# Minibinder designs against a Lachnospiraceae helix-turn-helix protein

The target is a helix-turn-helix protein from Lachnospiraceae.

Target sequence: MTIRDRVFDKLSELNMTQKEFAKRTGIPETTISDWKKKKTNPTSEKILIICKVLDVTPEWLLSGIEVNGTRSNPQEWFAVDASTDAGILLTAFNSFDSKEQARLLGYVEAMMKSKK

Starting binder, the first template: GIEISPGVTAELSRDENGNPILIETVDGEERIVDKSEPEAANLLYRFIIQLYLKALENGDEEKAEKIYKALESAEENGLSLSIEDIYIFIPKQ

A model of the two together, with the target as the first chain:
């Protein structure tokens, strides 16, 4: 579930049409329908007006977190200095696609096995 | 720090060794958030969302877009974001 899904779910809950939503937000109706058809999200600058019209928090729209509740309880998170070798490697790895990630892991694994 | 709810602020900072830490201040009392706490990741999420909203308010379009892209992909891929020389990762649920 993502931002566009929460928009459409809220529209259904409110019984608000895409036409009325377009009128109140100023977002073209064709743009709104494209979120669903093309699986794209609203642009960044539209988030606040969407929240205002739907009477939802940005926290809920952007992440699904309720005002006084929590999402699923993740067990882990981390923050590292991005300028260190570890930070650079993690940033790069997470920017890679799955094929590139697998290649890097394979290289690391080979290096580890060859160490004396 | 950034206000994430009434009377509560959050800040990404560094300890004595330069390691990134999350500080929560409730009614003027600071604490370092233990990353093993049930709510730690949600506090960090709320802080990141407030950074995004502040970037929008200030007209910092590059910062706002960078954070938005991280938030947009987070539920599928986990949150991955570099801000002010700190790399942040929160696994997907």
């Amino acid at each position: 579930m993502t931002i566009r899904d929460r928009v459409f779910d809220k529209l259904s809950e409110l019984n608000m049409t895409q036409k009325e939503f377009a009128k109140r937000t100023g977002i073209p109706e064709t743009t709104i329908s494209d979120w669903k058809k093309k699986k794209t999200n609203p642009t960044s600058e539209k988030i606040l007006i969407i929240c205002k019209v739907l009477d939802v928090t940005p926290e809920w729209l952007l992440s699904g977190i309720e005002v006084n509740g929590t999402r699923s309880n993740p067990q882990e998170w981390f923050a590292v200095d991005a300028s260190t070798d570890a930070g650079i490697l993690l940033t790069a790895f997470n920017s890679f696609d799955s094929k590139e990630q697998a290649r890097l892991l394979g290289y690391v694994e080979a290096m580890m096995k060859s160490k004396k | 720090g950034i206000e994430i709810s009434p009377g509560v602020t959050a800040e990404l900072s560094r300890d004595e060794n330069g390691n990134p830490i999350l500080i929560e201040t409730v009614d003027g009392e600071e604490r370092i958030v233990d990353k093993s706490e049930p709510e730690a990741a949600n506090l960090l999420y709320r802080f990141i969302i407030q950074l995004y909203l502040k970037a929008l308010e200030n007209g910092d379009e590059e910062k706002a877009e960078k954070i938005y892209k991280a938030l947009e992909s987070a539920e599928e891929n986990g949150l991955s974001l570099s801000i002010e020389d700190i790399y942040i990762f929160i696994p997907k649920q």

All structures and outcomes here are computed predictions, and none has been tested at the bench.

## Design 1: E37D, R46H, A64T, I88L

Binder loop residue Glu37 makes no lasting contact. Arg46 in helix 1 grazes the target around Glu59 and Ile65, Ala64 in helix 2 grazes target Ser44, and Ile88 in strand 6 brushes target Phe78 and Ala79.

Predicted binding drops sharply with these swaps, so the template stays. His46 rests against target Glu59 and Ile65, but the binder repositions, and its Arg14 and Pro20 let go of the target's Ala79–Asp81 strand. That loss probably matters, though no single swap can be blamed.

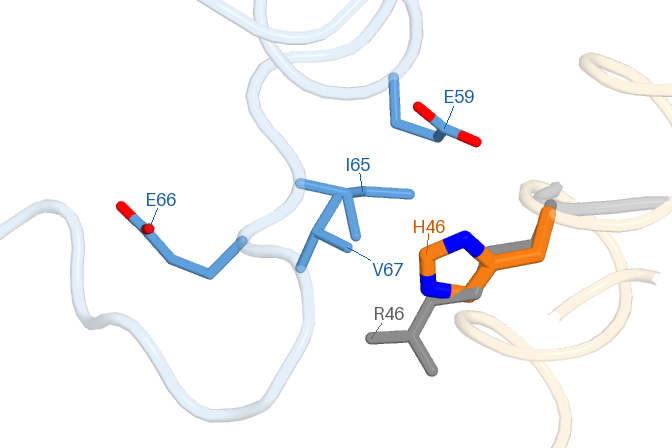
R46H near target Glu59, Ile65, Glu66 and Val67, with the old binder laid onto the new pose, the old side chain gray, the new one orange and target residues blue. Each close-up shows one of several predicted models, with close polar atoms joined by dashes; only those that persist from model to model count as bonds in the text.

## Design 2: E39D, Y87F, I88V, P91M

Binder loop residues Glu39 and Pro91 touch target Thr70 and Glu76, respectively. In strand 6, Ile88 is peripheral, while Tyr87 pairs with target Val80, hydrogen-bonds to Asn94 and lies against Leu90 and Thr91.

As far as predicted binding goes, the set is detrimental and is not kept. The binder moves, and none of the new residues holds a contact. Phe87 lacks tyrosine's hydrogen-bonding hydroxyl, which is one possible cause among several.

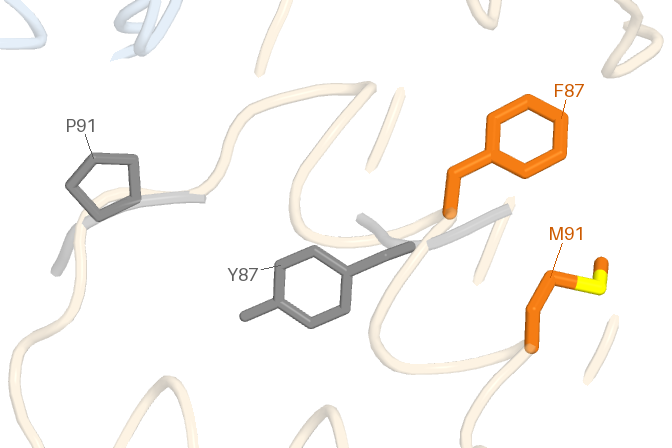
Y87F and P91M, with the old binder laid onto the new pose and no target residue near enough to draw.

## Design 3: E75D

Glu75, in binder helix 2, forms a salt bridge with target Arg6.

The modelled grip of the E75D variant tightens, and it becomes the template. Asp75 keeps the bridge and also meets target Met1 and Thr2. The shorter acid may settle more readily against the target's N-terminus in this setting.

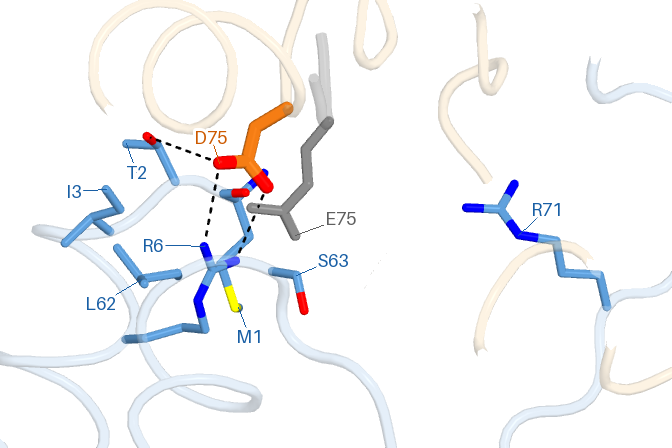
E75D with target Met1, Thr2, Ile3 and Arg6 among the surrounding residues.

## Design 4: K92L

Lys92, in the binder's C-terminal loop, only skims target Arg71.

In silico, K92L should not appreciably alter affinity, and the template is unchanged. Leu92 just skims target Gln75 instead. Neither side chain seems engaged enough for its chemistry to matter.

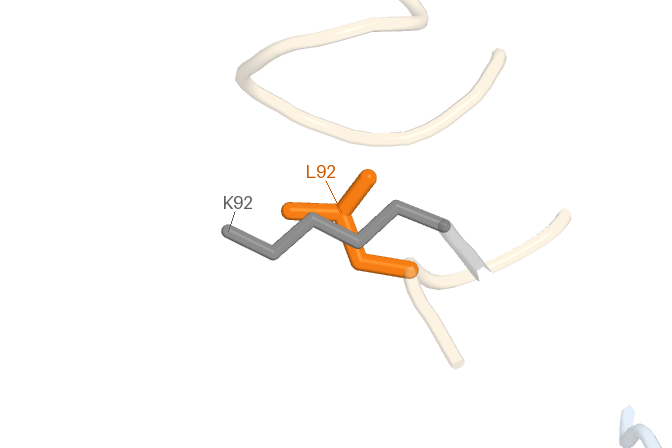
K92L, with no target residue close enough to show.

## Design 5: A41K

Ala41, in binder helix 1, nestles against target Arg71 and Trp77.

Computed binding falls steeply given A41K, and the swap is discarded. Lys41 loses target Arg71 and keeps only a glancing contact with Trp77. A long, positive side chain probably fits poorly in a tight spot beside an arginine.

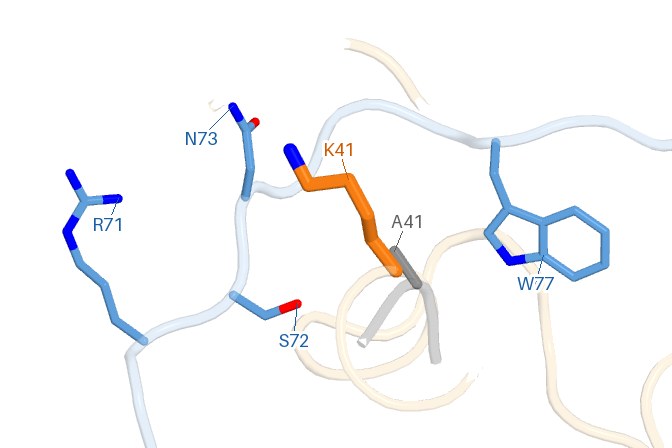
A41K beside target Arg71, Ser72, Asn73 and Trp77.

## Design 6: L44R, E72Y, F89Q, P91I

Binder Leu44 in helix 1 leans on target Trp77, and Glu72 in helix 2 hydrogen-bonds to target Asn41. Phe89 in strand 6 pairs with target Phe78, while loop residue Pro91 contacts target Arg71 and Glu76.

For predicted binding, the combination is strongly detrimental, and the template stands. The binder sits differently, with Arg44 bridging to target Asp81 in place of Arg14. Tyr72 touches target Asn41 without a hydrogen bond, and Gln89 and Ile91 disengage. The new bridge apparently cannot replace the contacts lost around target Trp77 and Phe78.

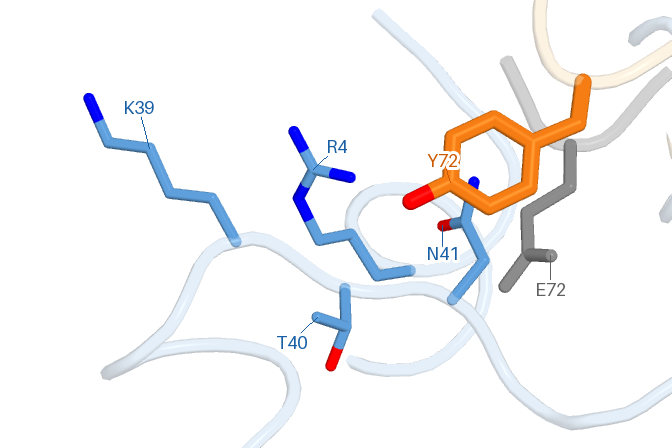
E72Y near target Arg4, Lys39, Thr40 and Asn41, with the old binder overlaid on the new pose.

## Design 7: Y45R, D85V

Tyr45 in binder helix 1 covers target Ser63 and Ile65. Loop residue Asp85 makes a backbone hydrogen bond with target Ala82.

The predicted grip of this variant loosens greatly, so it is set aside. Arg45 still reaches target Ile65 but lies near the like-charged Arg71. Val85 loses the backbone bond as the binder slips from the target strand. Either swap could be responsible.

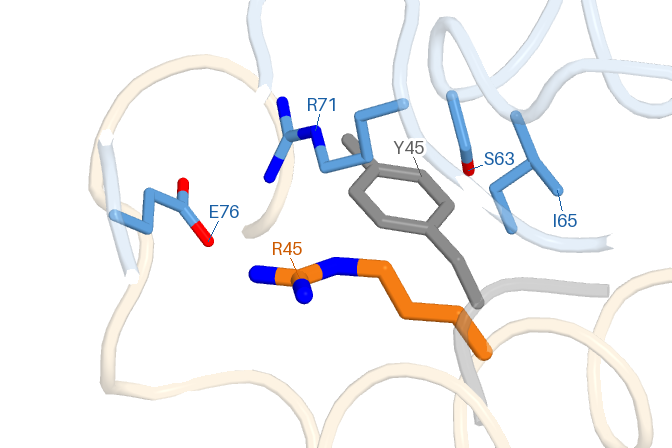
Y45R with target Ser63, Ile65, Arg71 and Glu76.

## Design 8: D75E, Y87L

Binder Asp75 contacts target Met1, Thr2 and Arg6. Binder Tyr87 pairs with target Val80, touches Ala82 and Leu90, and hydrogen-bonds to Asn94.

In silico, the pair should lower affinity considerably, and neither swap is kept. Glu75 retains the bridge to target Arg6, but Leu87 loses its contacts and the binder shifts. Since Glu75 merely restores the starting residue, the nonpolar Leu87 is the likelier problem.

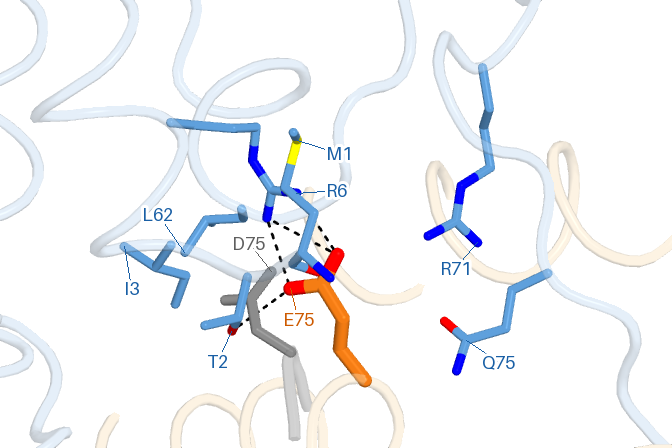
D75E with nearby target residues, including Met1, Thr2, Ile3 and Arg6.

## Design 9: A41S, L56F, Y87L, I88L

In binder helix 1, Ala41 meets target Arg71 and Trp77, and Leu56 meets target Leu48. Binder Tyr87 holds the target strand at Val80, with its neighbor Ile88 only lightly involved.

Modelled binding drops heavily given these swaps, leaving the template in place. Phe56 adds target Glu45, but Ser41, Leu87 and Leu88 make no stable contact in the altered pose. Leucine at 87 again accompanies a loss of strand contacts, which is suggestive but does not isolate it.

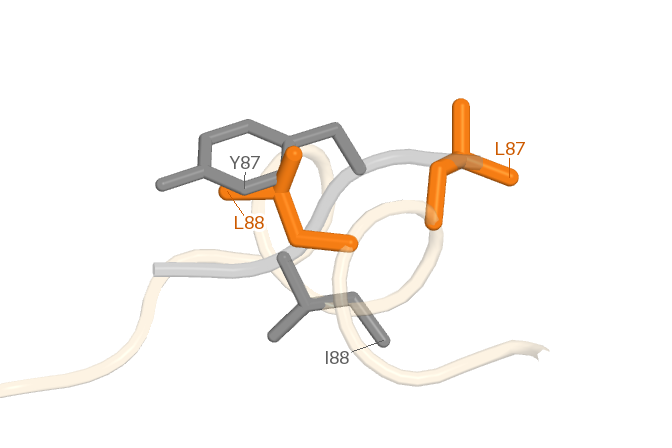
Y87L and I88L, with the old binder overlaid on the new pose and no target residue within drawing range.

## Design 10: N42D, Y68F, D75K, S80L

Binder Asn42 in helix 1 contacts target Ile65 and Gly69. Tyr68 in helix 2 sits among target Ile3, Ile47 and Leu62 and hydrogen-bonds to the backbone of Pro42. Binder Asp75 bridges to target Arg6, and Ser80 in strand 5 hydrogen-bonds to target Asn94.

Where predicted binding is concerned, the set is highly detrimental and is dropped. Asp42 trades its bond to target Gly69 for contact with Arg71. Phe68 and Leu80 stay in touch with the target but lose their hydrogen bonds, and Lys75 cannot pair with target Arg6. The combined polar losses are a plausible cause.

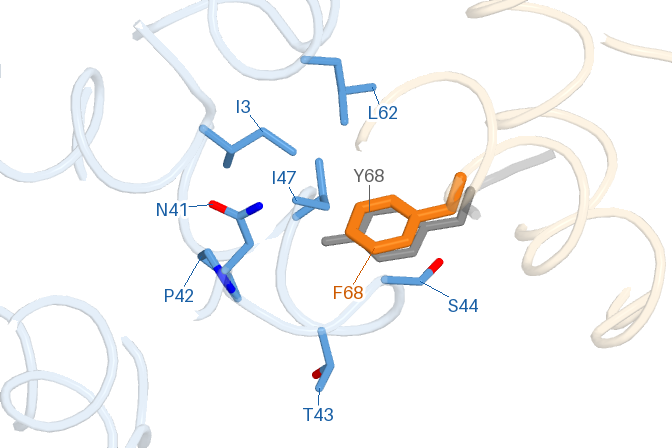
Y68F surrounded by target residues including Ile3, Pro42, Ser44, Ile47 and Leu62.

## Design 11: Y45K, F89Y

Binder Tyr45 lies over target Ser63 and Ile65. Binder Phe89 meets target Phe78 through both backbone and side chain.

The computed grip of this variant tightens, making it the new template. Lys45 keeps target Ile65 and hydrogen-bonds to Gln75, which binder Ala41 and Ile90 now touch too. Tyr89 preserves the strand pairing and reaches target Asn94. Both add reach toward polar partners, so the gain may come from either.

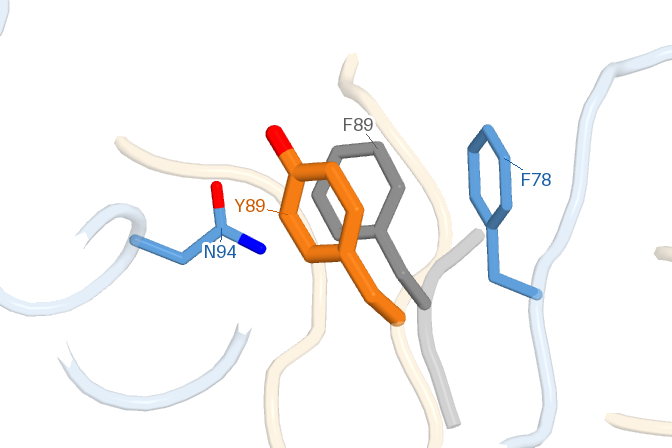
F89Y with target Phe78 and Asn94.

## Design 12: E3P, N42D

Glu3 in binder strand 1 has no regular target partner. Binder Asn42 rests on target Ile65.

In silico, these swaps should leave affinity about the same, and the template is retained. Pro3 is also out of contact. Asp42 leaves target Ile65 and forms a salt bridge with Arg71, an exchange that may roughly cancel.

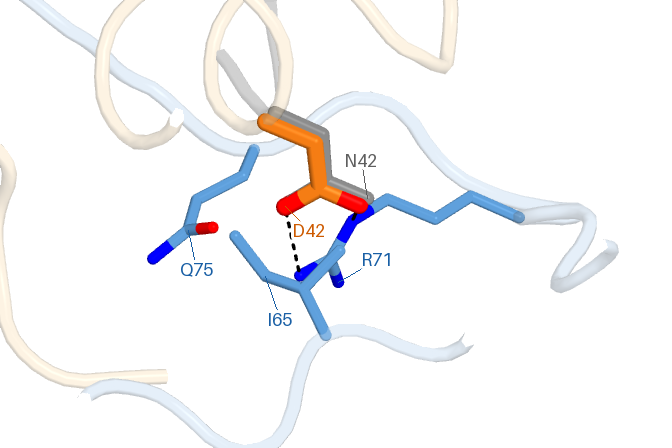
N42D with target Ile65, Arg71 and Gln75.

## Design 13: S82E

Ser82, in binder strand 5, makes no persistent contact with the target.

Predicted binding stays level given S82E, so the template does not change. The longer Glu82 reaches target Ala82 but finds no charged partner, which may be why it adds little.

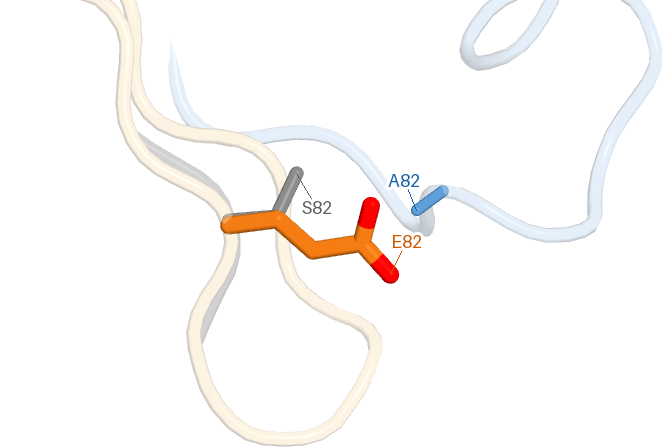
S82E next to target Ala82.

## Design 14: N42D

This design changes only binder Asn42, which touches target Ile65.

As far as modelled binding goes, N42D is neutral and is not adopted here. Asp42 keeps target Ile65 and bridges to Arg71, while binder Ile86 loses target Ala79. An exposed salt bridge often gains little, because both charges must shed water to pair.

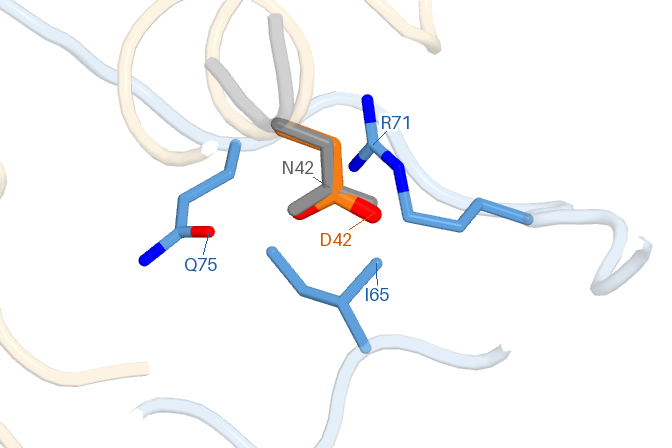
N42D on its own, near target Ile65, Arg71 and Gln75.

## Design 15: E39N, N42D, S82E, Y87N

Binder Glu39 brushes target Arg71, Asn42 touches target Ile65, and Ser82 is free. Binder Tyr87 pairs with target Val80, contacts Ala82, Leu90 and Thr91, and hydrogen-bonds to Asn94.

The predicted grip tightens, and all four swaps enter the template. Asn39 hydrogen-bonds to the backbone of target Arg71, Asp42 bridges to its side chain, and Glu82 stays marginal. Asn87 keeps the strand pairing and hydrogen-bonds to target Gly87 and Thr91. Elsewhere, binder Asn77 gains bonds to target Ser98.

N42D and S82E are each neutral alone, pointing to E39N, Y87N or a joint effect. Position 87 appears to need hydrogen-bonding ability more than a ring.

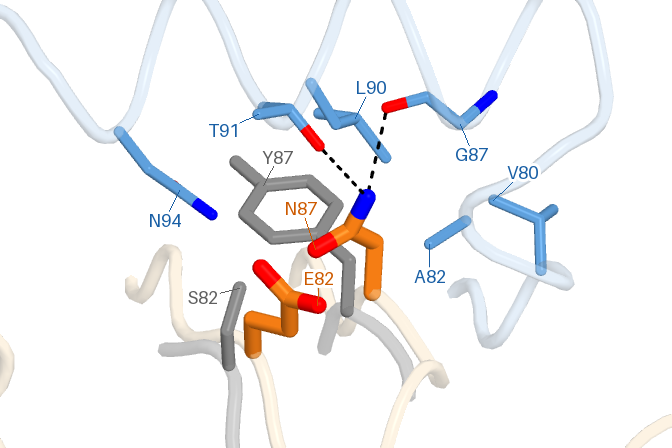
Y87N and S82E with target Val80, Ala82, Gly87, Leu90, Thr91 and Asn94.

## Design 16: E72Q

Glu72 in binder helix 2 touches and hydrogen-bonds to target Asn41.

In silico, E72Q should make little difference to affinity, and the template keeps Glu72. Gln72 makes the same contacts, suggesting that this neutral partner does not require a charge.

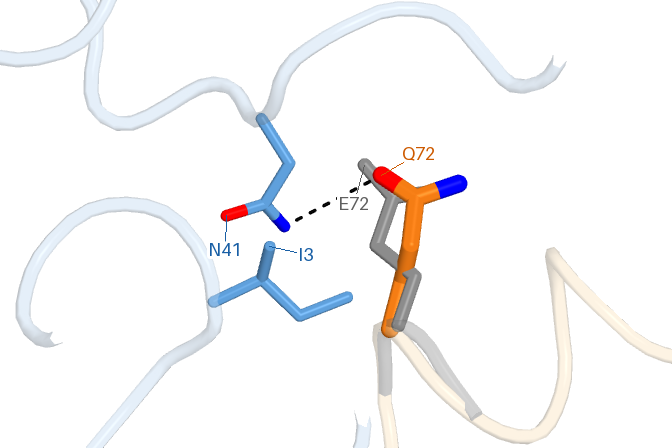
E72Q with target Ile3 and Asn41.

## Design 17: D42L, I49M, E65T, D75G

Binder Asp42 and Asp75 bridge to target Arg71 and Arg6, respectively. Ile49 in helix 1 sits against target Glu59 and Leu62, and Glu65 in helix 2 grazes target Ser44.

Computed binding drops markedly with this set, which is rejected. Met49 and Thr65 reproduce the old contacts. Leu42 keeps target Ile65 but loses the bridge, and Gly75 detaches entirely. Glycine also tends to destabilize helices, making D75G a reasonable but unconfirmed suspect.

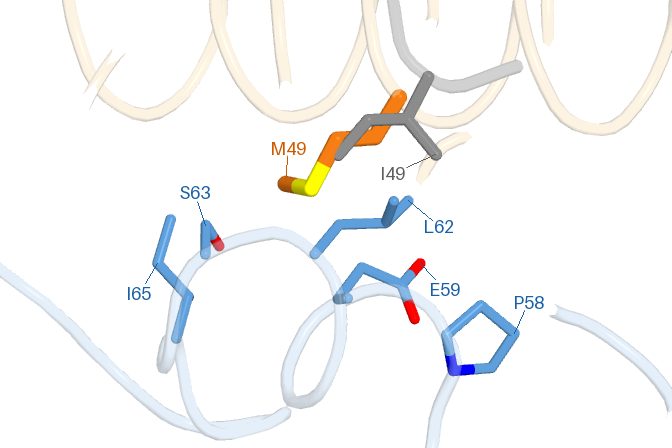
I49M with target Pro58, Glu59, Leu62, Ser63 and Ile65.

## Design 18: D75E

Binder Asp75 lies against target Met1 and Thr2 and bridges to Arg6.

For predicted binding, D75E is neutral, and Asp75 stays. Glu75 keeps all three partners and adds a hydrogen bond to the backbone of target Thr2. Unlike the starting glutamate, it reaches the target's N-terminus, which may explain why the aspartate advantage of design 3 disappears.

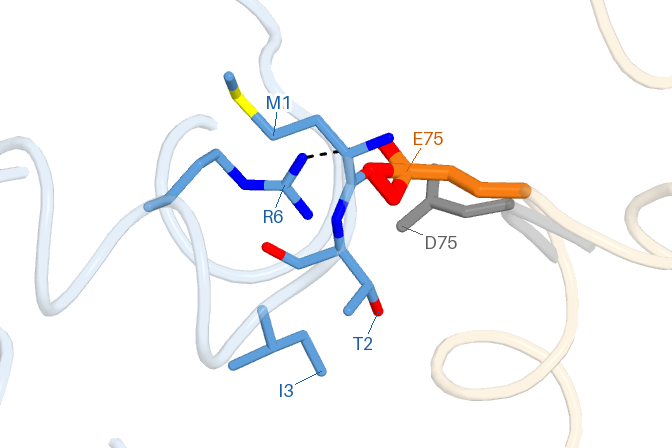
D75E with target Met1, Thr2, Ile3 and Arg6.

## Design 19: D42E, K45R, D75Y, I90N

Binder Asp42 and Asp75 hold their bridges to target Arg71 and Arg6. Binder Lys45 touches target Ile65 and hydrogen-bonds to Gln75, while Ile90 in strand 6 lies against target Gln75 and Trp77.

The modelled grip loosens drastically, and the template is unchanged. Glu42 and Asn90 lose contact, Arg45 keeps only target Ile65, and Tyr75 meets target Ser63 instead of Arg6. The losses span the target's N-terminus and its Arg71–Trp77 loop, and probably add up.

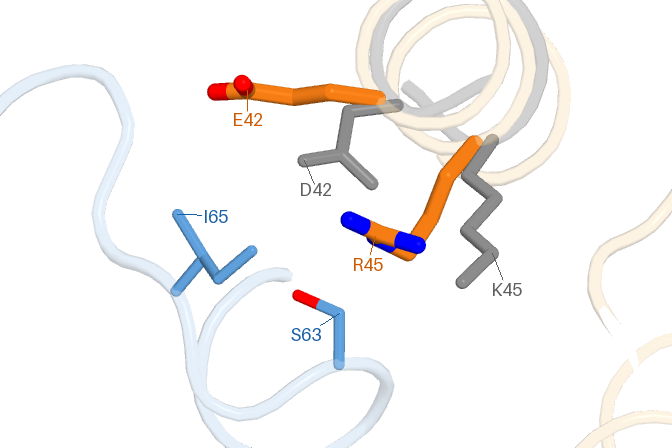
K45R and D42E near target Ser63 and Ile65, with the old binder laid onto the new pose.

## The best design

Design 15 is the best overall, carrying E39N, N42D, Y45K, E75D, S82E, Y87N and F89Y. Its predicted binding is far better than the starting binder's, and its interface is modelled with confidence.

Final sequence: GIEISPGVTAELSRDENGNPILIETVDGEERIVDKSEPNAADLLKRFIIQLYLKALENGDEEKAEKIYKALESADENGLSLEIEDINIYIPKQ

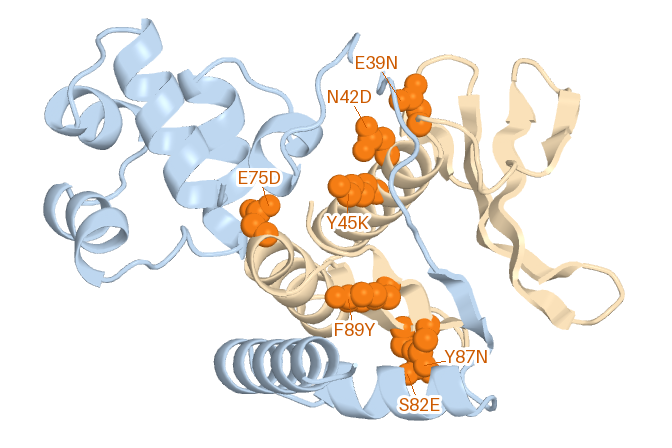
The whole final complex, with the target pale blue, the binder pale orange and side chains that differ from the start as orange spheres.

## What the predictions favor

The predictions favor keeping binder strand 6 paired with target Phe78 and Val80, with binder Pro20 and Arg14 holding target Ala79–Asp81. Position 89 suits an aromatic residue, and position 87 a hydrogen-bonding one such as asparagine or tyrosine. Designs with leucine or phenylalanine at 87 fare worse, though always alongside other swaps.

Around target Trp77, the favored binder has a small Ala41 and hydrophobic Leu44 and Ile90. Lysine at 41 is the clearest single swap to avoid. Binder Asn39, Asp42 and Lys45 supply polar contacts to target Arg71 and Gln75, although the Asp42 bridge is not enough to help alone.

On the target's helices, binder Ile49, Tyr52 and Tyr68 cover Leu62, with the tyrosines also hydrogen-bonding to target Ser44 and Pro42, respectively. Binder position 72 accepts glutamate or glutamine opposite target Asn41. Position 75 favors an acid facing target Arg6, and every design without one is predicted to bind far worse, though each carries other swaps too. Peripheral binder positions 3, 82 and 92 tolerate the swaps tried but show no clear gain from them.